# Designing an Fv Against NrdH-redoxin, Edit by Edit

Target, NrdH-redoxin from Hahellaceae (possibly one domain of it): MKKLCFIVLAIVAYQHWDTVQELLRPPPAMAADPGEVILFATSWCGYCAQTRSLLEREGIDYLEYDIETSAEGLEKFKALGGRGVPVLQVDNSVVYGYSERKMKALLFQ

Starting binder, an antibody Fv with a heavy and a light chain: VH: EVQLVESGGGLVQPGGSLRLSCAASGYTFSDYFIHWVRQAPGKGLEWVGMIYIFDGYTRFNPNFKDRFTISADTSKNTAYLQMNSLRAEDTAVYYCATSKTYTRALDYWGQGTLVTVSS VL: DIQMTQSPSSLSASVGDRVTITCKSSQSIYSFVYGKDALAWYQQKPGKAPKLLIYWASNLQSGVPSRFSGSGSGTDFTLTISSLQPEDFATYYCQQGLKLPATFGQGTKVEIK

Backbone model:
Amino acid sequence: MKKLCFIVLAIVAYQHWDTVQELLRPPPAMAADPGEVILFATSWCGYCAQTRSLLEREGIDYLEYDIETSAEGLEKFKALGGRGVPVLQVDNSVVYGYSERKMKALLFQ
Amino acid sequence: EVQLVESGGGLVQPGGSLRLSCAASGYTFSDYFIHWVRQAPGKGLEWVGMIYIFDGYTRFNPNFKDRFTISADTSKNTAYLQMNSLRAEDTAVYYCATSKTYTRALDYWGQGTLVTVSS
Amino acid sequence: DIQMTQSPSSLSASVGDRVTITCKSSQSIYSFVYGKDALAWYQQKPGKAPKLLIYWASNLQSGVPSRFSGSGSGTDFTLTISSLQPEDFATYYCQQGLKLPATFGQGTKVEIK
């Protein structure tokens, strides 16, 4: 009885392998929650480049404000208490400056 | 002092490919951008793109993104410009240059390498 | 893209002359973060790479003679050579660094009269 149940479950998992893989894949931090990941940056910033690399490598969708060219971006940046770039907002939480550890902690809670 | 040496230029037929190298020496600790800038004979300067050496993140002038790629080998302190589907109008001296994040300017330049695209 | 337009395209001058080159951007190149205009000036001699003279519109690069100065703001910028020397006969370029792609003026050739 138990051996037959395992065989049937294995056959069903094989037949639906794409679905099983999708269920096991961790959700991206941003794709389920629009506007949840926002990067405040500038074009020539090394730590901003590292942040973009992290987000893109992990497949995270994000909105970016260039605070040197966007008045709206600068206003939001100041409202978050931003003083230097990068600033990464994830939901209601903010990472000031580059920290892969802190950024990943928020992105993959 | 940072020094930059371009290499890999030469004569190539239209439709051909060429890979340029930019070897940085001196004080580069992967926290610089390397830029590629070209200059056609008797013409002005055109920005091609840049790479952040630390992690290989790139930005391109949209005019080149489908034909050119920029990469780096951090262990060799070297950036590369891969040029494909070359046209006669790509004939130029190709410079590499460095920038720091603050200055918004290209502070050290190599001497350039000539690329000639001709039948 | 931000267009950079230099004036004049060329000029003739004598040693000791005051030389003024202008550069105009198609839109503001002011950085809200740094409170400065992202403008650089370069000197290029024939067969040589460009050399940085000025960044942030008015900051003199280390090792550049004090006869070179930059001024202007917003969209209108000026490179001034207060007393032209024989080694200053070259082509000069402005460049904006606010928005990618970085863009250059077409150049101003300074020739001996």

## The site

NrdH-redoxins are small redox proteins with a CXXC motif, here C45 to C48. The binder sits over this region. Target W44 is the hub, with C45, G46, A49, Q50, R52, S53 and E56 on one side, and I67, E68, T69, A71, L74 and F77 on the other. The surface mixes exposed hydrophobic groups with charges: R52 is positive, E56 and E68 negative.

In the starting model, the heavy chain covers W44 and the stretch from C45 to S53. Heavy F33, H35, S99, R104 and L106 all touch W44, and R104 also forms a salt bridge with E68. The light chain covers E68 and its neighbors, mainly through S31, F32, V33 and L98.

Residues are numbered sequentially along each chain, not by an antibody scheme. All structures and effects here come from a prediction model, not from measurement, and real binding may differ. Each variant is compared with the baseline, the best design so far.

## Heavy H35L + light S31R

What happens when heavy H35 in CDR-H1 becomes leucine and light S31 in CDR-L1 becomes arginine?

Result: predicted affinity falls sharply, and the baseline stays. In the baseline, H35 packs against target W44, while S31 hydrogen-bonds to E68. The model finds no reliable placement for the variant, so its new contacts cannot be read. Arginine's positive charge should suit E68 on paper; a possible weakness is that leucine lacks the aromatic ring H35 offers W44.

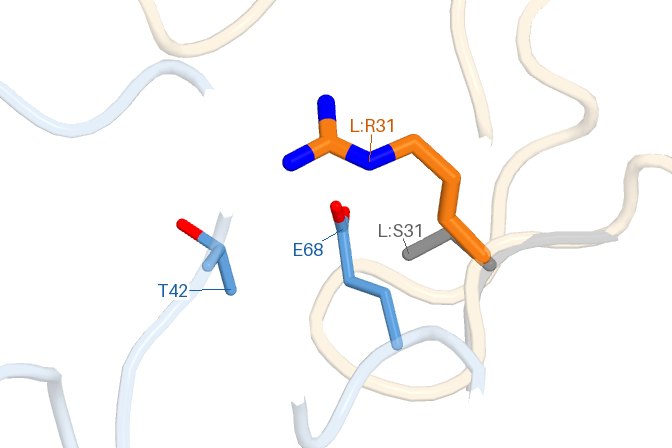
Light S31R, with the variant laid onto the earlier design's pose: old side chain gray, new one orange, target T42 and E68 blue. These views use one predicted model apiece and draw its polar contacts as dashes; only those that persist from model to model count as bonds in the text.

## Heavy Y57T + light W56M

Can heavy Y57 in CDR-H2 shrink to threonine while light W56 in CDR-L2 becomes methionine?

Result: the variant underperforms the baseline in silico and is dropped. Y57 packs on target A49 and R52, whereas W56 has no lasting contact with the target. Binding geometry is again unresolved for the variant. Threonine is smaller and has no ring, so lost packing at A49 and R52 may contribute.

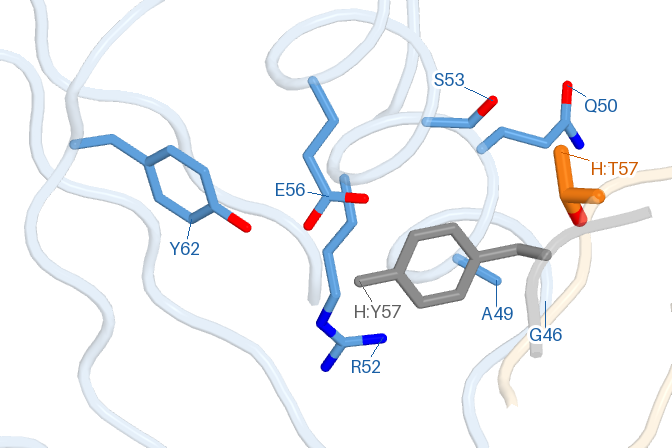
Heavy Y57T beside target G46, A49, Q50, R52, S53, E56 and Y62.

## Heavy Y52F + light S31R + light F32P + light Q95H

How does the interface take four edits at once: Y52F in CDR-H2, S31R and F32P in CDR-L1, and Q95H in CDR-L3?

Result: predicted binding is greatly reduced, and the baseline is kept. Before the edits, Y52 packs on target G46, A49 and Q50, S31 bonds to E68, F32 packs on L74, and Q95 makes only marginal contact with W44. The model gives no dependable arrangement afterwards. Proline removes the aromatic side chain facing L74, one likely cost, but nothing here separates the four edits.

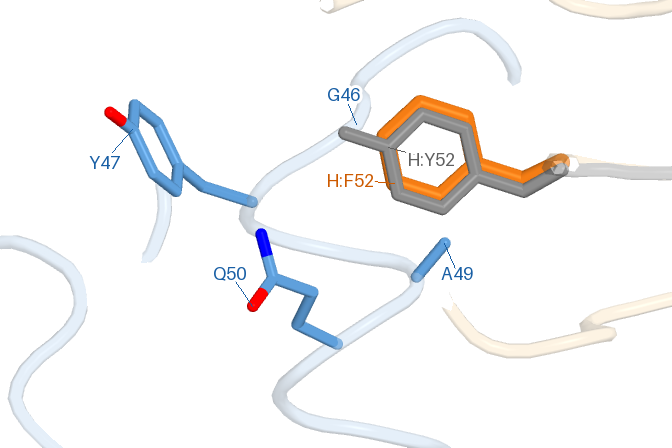
Heavy Y52F, with the variant laid onto the earlier design's pose, near target G46, Y47, A49 and Q50.

## Heavy F33Y + light F32L

What if heavy F33 in CDR-H1 gains a hydroxyl as tyrosine, and light F32 in CDR-L1 becomes leucine?

Result: predicted binding is improved, and both edits carry forward. Heavy F33 packs on target W44, C45 and G46; Y33 keeps W44 and adds a hydrogen bond to the backbone of C45, but loses the packing on C45 and G46. Light L32 still touches L74 and now reaches E68 too. Heavy L106 loses its contact with W44. The new polar bond may help offset the lost packing, though the pair cannot be split.

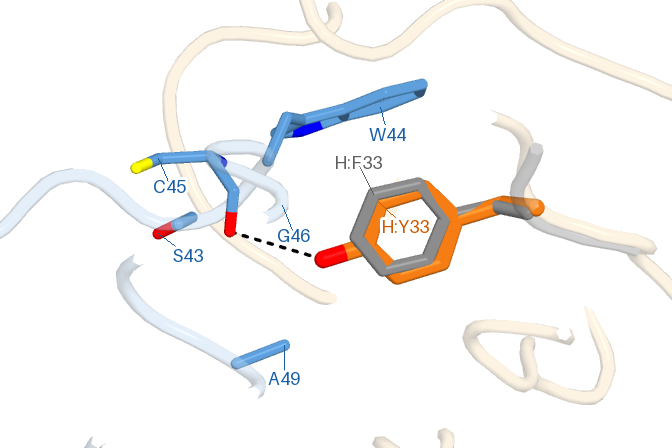
Heavy F33Y, with the old binder laid onto the new pose, near target S43, W44, C45, G46 and A49.

## Light V33F + light L100I

Does it matter if light V33 in CDR-L1 is enlarged to phenylalanine while light L100 in CDR-L3 becomes isoleucine?

Result: the variant strongly outperforms the baseline in silico and replaces it. V33 packs on target I67 and E68; F33 keeps both and extends to F77. I100, by contrast, touches S43 and W44 more weakly than L100 did. Nearby, heavy M50 now packs on W44, and light L32 exchanges L74 for T69 and A71. The larger aromatic side chain probably helps by burying more hydrophobic surface against F77.

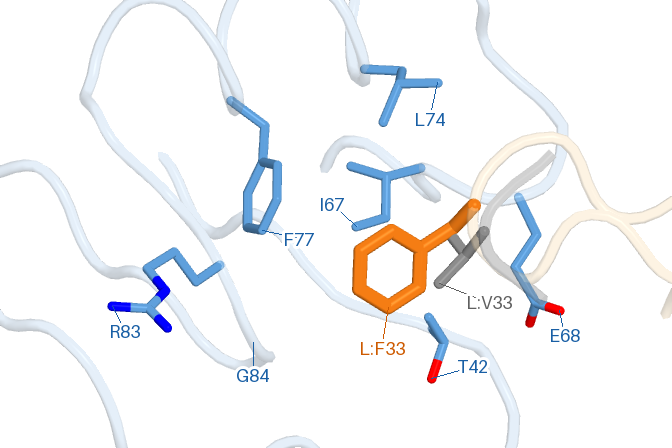
Light V33F beside target T42, I67, E68, L74, F77, R83 and G84.

## Heavy R59D + heavy S99K

Heavy R59 in CDR-H2 lies near target R52, a pairing of like charges. What follows from reversing that charge with aspartate, while S99 in CDR-H3 becomes lysine?

Result: predicted affinity drops steeply, and neither edit is kept. D59 escapes the like-charge clash but makes no lasting contact with the target, so no salt bridge to R52 appears. K99 packs on W44 just as S99 did. Elsewhere, heavy Y57 loses both its packing on E56 and its hydrogen bond to it, which may explain part of the fall.

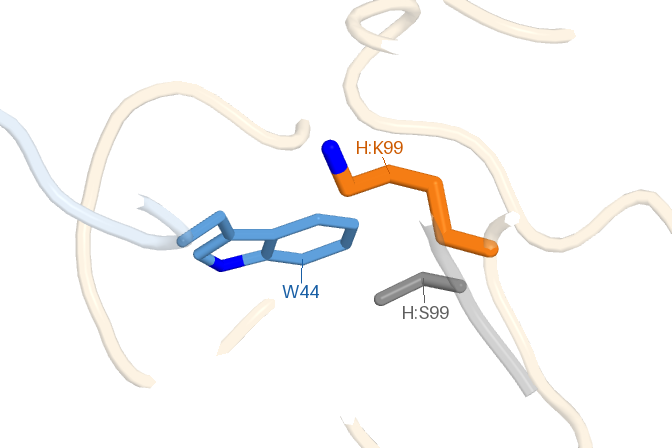
Heavy S99K beside target W44.

## Heavy T101D + light F33V

Can heavy T101 in CDR-H3 carry a negative charge as aspartate, with light F33 in CDR-L1 returned to valine?

Result: the pair is predicted to impair binding severely, and the baseline stands. T101 packs on target C45 and G46; D101 touches W44 and C45 instead. V33 holds I67 and E68 but loses F77. Light L32 regains L74 and gives up A71, while heavy M50 leaves W44. Valine's smaller side chain is a likely contributor, since it no longer reaches F77.

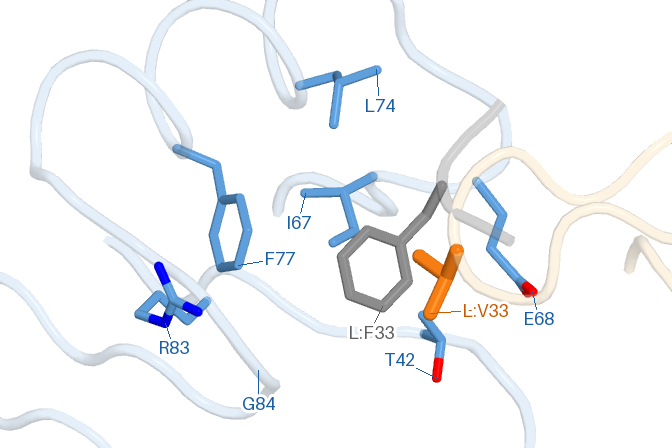
Light F33V beside target T42, I67, E68, L74, F77, R83 and G84.

## Heavy T101V + heavy R104P + light L32K + light F33V

What becomes of the interface with T101V and R104P in CDR-H3, and L32K and F33V in CDR-L1?

Result: predicted binding is far weaker, so the baseline does not change. There, T101 packs on target C45 and G46, and R104 joins W44 packing to a salt bridge with E68. L32 packs on E68, T69 and A71 and shares a backbone-to-backbone hydrogen bond with E68; F33 covers I67, E68 and F77. The variant's contacts are too uncertain to interpret. Proline cannot supply R104's positive charge, a probable loss beside E68.

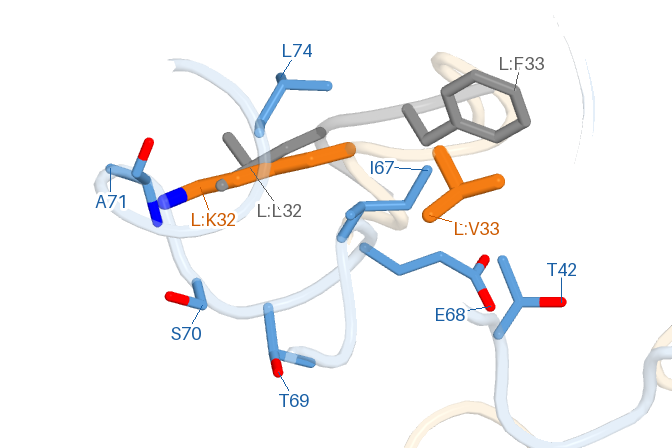
Light L32K and F33V, with the variant laid onto the earlier design's pose, near target T42, I67, E68, T69, S70, A71 and L74.

## Heavy Y57R + heavy S99R + heavy T101P + light F33V

How does the design respond to Y57R in CDR-H2, S99R and T101P in CDR-H3, and F33V in CDR-L1?

Result: the variant underperforms by a wide margin in silico and is set aside. In the baseline, Y57 packs on target A49, R52, S53 and E56 and hydrogen-bonds to E56. S99 touches W44, T101 touches C45 and G46, and F33 covers I67, E68 and F77. No trustworthy placement emerges for the replacements. Arginine at heavy 57 could suit E56 but would also bring positive charge toward R52, a possible penalty.

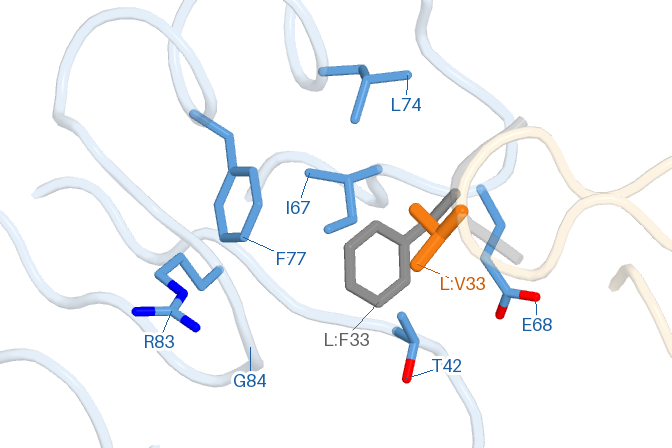
Light F33V, with the variant laid onto the earlier design's pose, near target T42, I67, E68, L74, F77, R83 and G84.

## Light F33L + light G97I

Would leucine serve at light 33 in CDR-L1, with G97 in CDR-L3 given a bulky isoleucine side chain?

Result: predicted affinity falls heavily, and the baseline holds. L33 retains target I67 and E68 but not F77. I97 packs on W44, where G97 had little contact, and light I100 and A102 join it there. Meanwhile, heavy Y33 loses its hydrogen bond to the C45 backbone and S99 loses W44. Extra hydrophobic contact at W44 does not make up the difference; leucine's missing aromatic ring may be part of the reason.

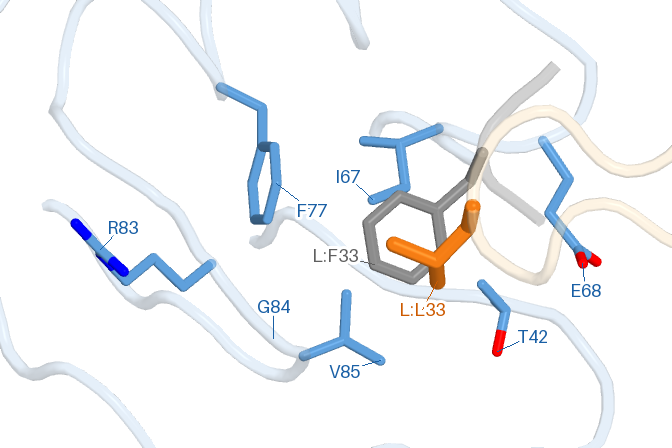
Light F33L beside target T42, I67, E68, F77, R83, G84 and V85.

## Heavy D55E + heavy S99G + heavy T101R + heavy R104F

What do D55E in CDR-H2 and S99G, T101R and R104F in CDR-H3 do together?

Result: predicted binding is much reduced, and all four edits are discarded. D55 packs on target Q50 and hydrogen-bonds to S53; E55 keeps Q50 but trades S53 for a salt bridge with target R57. G99 and R101 have no lasting target contacts. F104 still packs on W44 but has no charge to pair with E68, a likely cost. Heavy Y57 also loses E56, while light I100 gains W44.

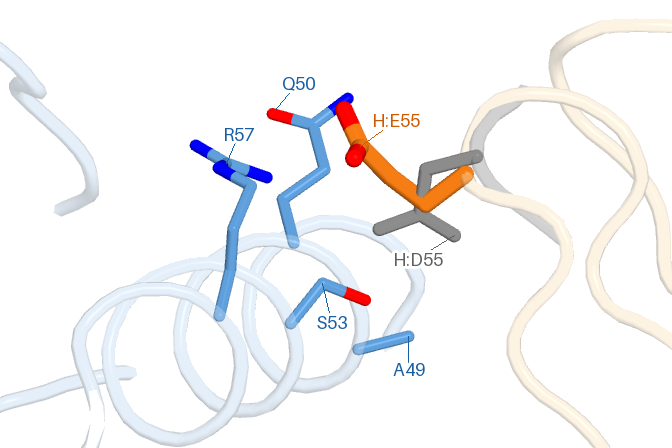
Heavy D55E beside target A49, Q50, S53 and R57.

## Light L32E + light L98I

Can light L32 in CDR-L1 become glutamate while L98 in CDR-L3 becomes isoleucine?

Result: the variant is predicted to bind less well, leaving the baseline in place. E32 packs on target L74 but loses E68, T69 and A71, along with the backbone hydrogen bond to E68. I98 keeps E68 and loses T69. Light F33 also drops E68, and K99 drops T69, while heavy R59 gains a hydrogen bond to the S43 backbone. Glutamate and E68 are both negative, so repulsion may push this loop away.

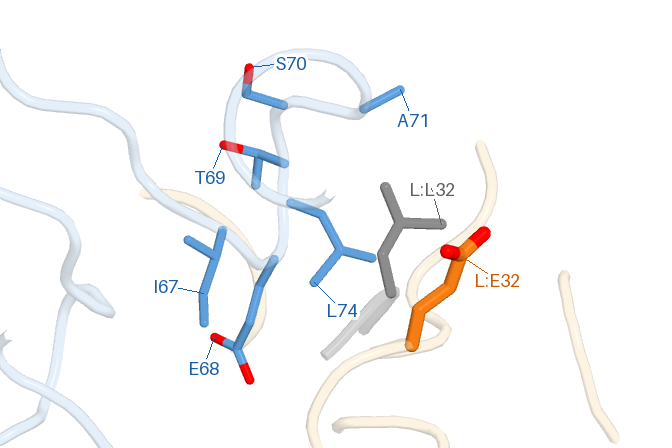
Light L32E beside target I67, E68, T69, S70, A71 and L74.

## Heavy Y33F + heavy Y57H + heavy T101G + heavy Y102D

What if heavy 33 in CDR-H1 returns to phenylalanine, alongside Y57H in CDR-H2 and T101G and Y102D in CDR-H3?

Result: predicted affinity rises, and all four edits enter the baseline. F33 gives up the hydrogen bond to C45 but packs on target W44, C45, G46 and A49. H57 keeps A49, R52, S53 and the hydrogen bond to E56, losing only its packing on E56. G101 gives up C45 and G46 for a marginal touch on W44, and residue 102 has no lasting contact in either form. Light I100 now packs on S43. The broader nonpolar packing of F33 may help, but the edits are not isolated.

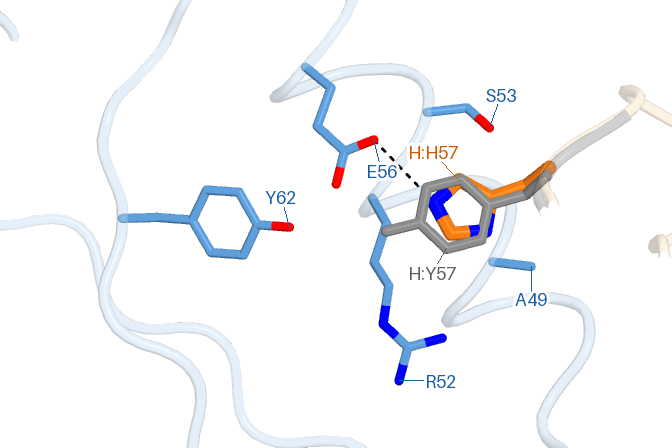
Heavy Y57H beside target A49, R52, S53, E56 and Y62.

## Heavy R59K + heavy R104F

Can lysine replace heavy R59 in CDR-H2 while phenylalanine replaces R104 in CDR-H3?

Result: predicted binding is reduced, and the baseline remains. K59 keeps the same like-charge proximity to target R52. F104 still packs on W44 but forfeits the salt bridge with E68, the likeliest cost. Heavy S99 and L106 also lose W44. Some contacts are gained: light F33 forms a backbone-to-backbone hydrogen bond with I67, the G97 backbone bonds to W44, and I100 packs on W44. They do not rescue the prediction.

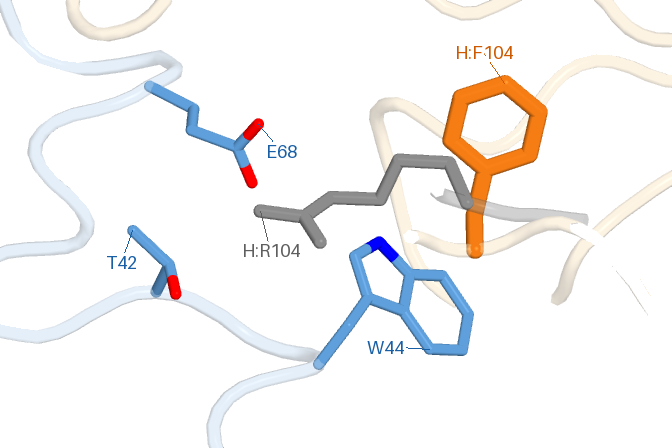
Heavy R104F beside target T42, W44 and E68.

## Heavy Y52F + heavy S99D + light L32A + light Y34H

How do Y52F in CDR-H2, S99D in CDR-H3, and L32A and Y34H in CDR-L1 fare together?

Result: the combination is predicted to impair binding badly, and the baseline survives. F52 keeps target G46, A49 and Q50, and D99 still packs on W44. H34 even adds a hydrogen bond to the E68 packing that Y34 had. A32, however, loses E68, T69 and A71, keeping only a slight touch on L74; alanine is probably too small here. Heavy H57 also loses its hydrogen bond to E56.

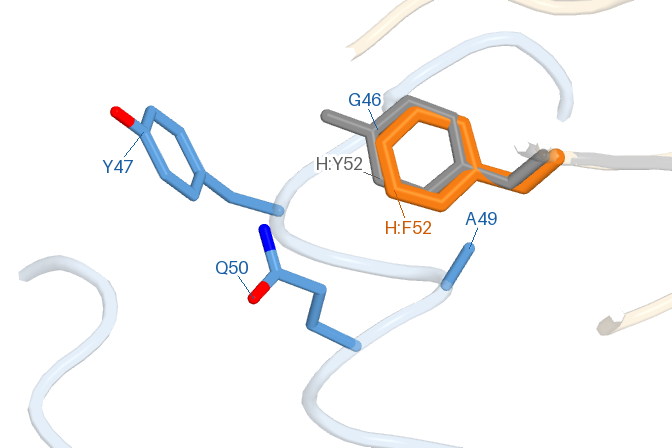
Heavy Y52F beside target G46, Y47, A49 and Q50.

## The overall best

The best design is the one reached with Y33F + Y57H + T101G + Y102D. Relative to the start, it carries heavy Y57H, T101G and Y102D and light F32L, V33F and L100I; heavy 33 is phenylalanine again. Its predicted improvement over the start is large.

Final binder: VH: EVQLVESGGGLVQPGGSLRLSCAASGYTFSDYFIHWVRQAPGKGLEWVGMIYIFDGHTRFNPNFKDRFTISADTSKNTAYLQMNSLRAEDTAVYYCATSKGDTRALDYWGQGTLVTVSS VL: DIQMTQSPSSLSASVGDRVTITCKSSQSIYSLFYGKDALAWYQQKPGKAPKLLIYWASNLQSGVPSRFSGSGSGTDFTLTISSLQPEDFATYYCQQGLKIPATFGQGTKVEIK

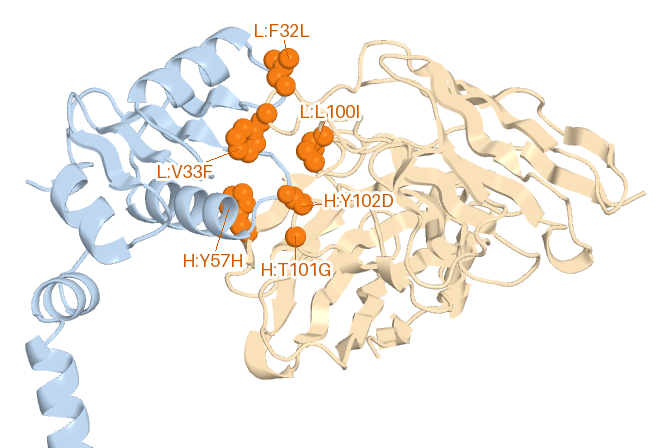
The whole final complex, target pale blue and binder pale orange, with side chains that differ from the start as orange spheres.

## What this target wants from a binder

The predictions favor an aromatic side chain at light 33, reaching I67, E68 and F77. Every return to valine or leucine scores worse, though always alongside other edits. Light 32 favors leucine: proline, lysine, glutamate and alanine all appear in losing variants.

On the heavy chain, W44 wants a cluster of contacts from F33, H35, S99, R104 and L106. Position 33 accepts phenylalanine or tyrosine. R104 seems best left as arginine, which both packs on W44 and pairs with E68; proline and phenylalanine each appear only in losing combinations. At heavy 57, tyrosine and histidine can both pack near R52 and bond to E56, while threonine and arginine fare poorly in company. Heavy 101 tolerates glycine in an improved variant, so large contacts there look unnecessary.

Avoid trading away the E68 and E56 contacts for extra packing on W44, and be wary of adding negative charge at light 32. Charge logic alone is not enough: light S31R and heavy R59D look sensible on paper, yet both sit in losing variants. Since most edits were tested together, these remain preferences to test singly, not rules.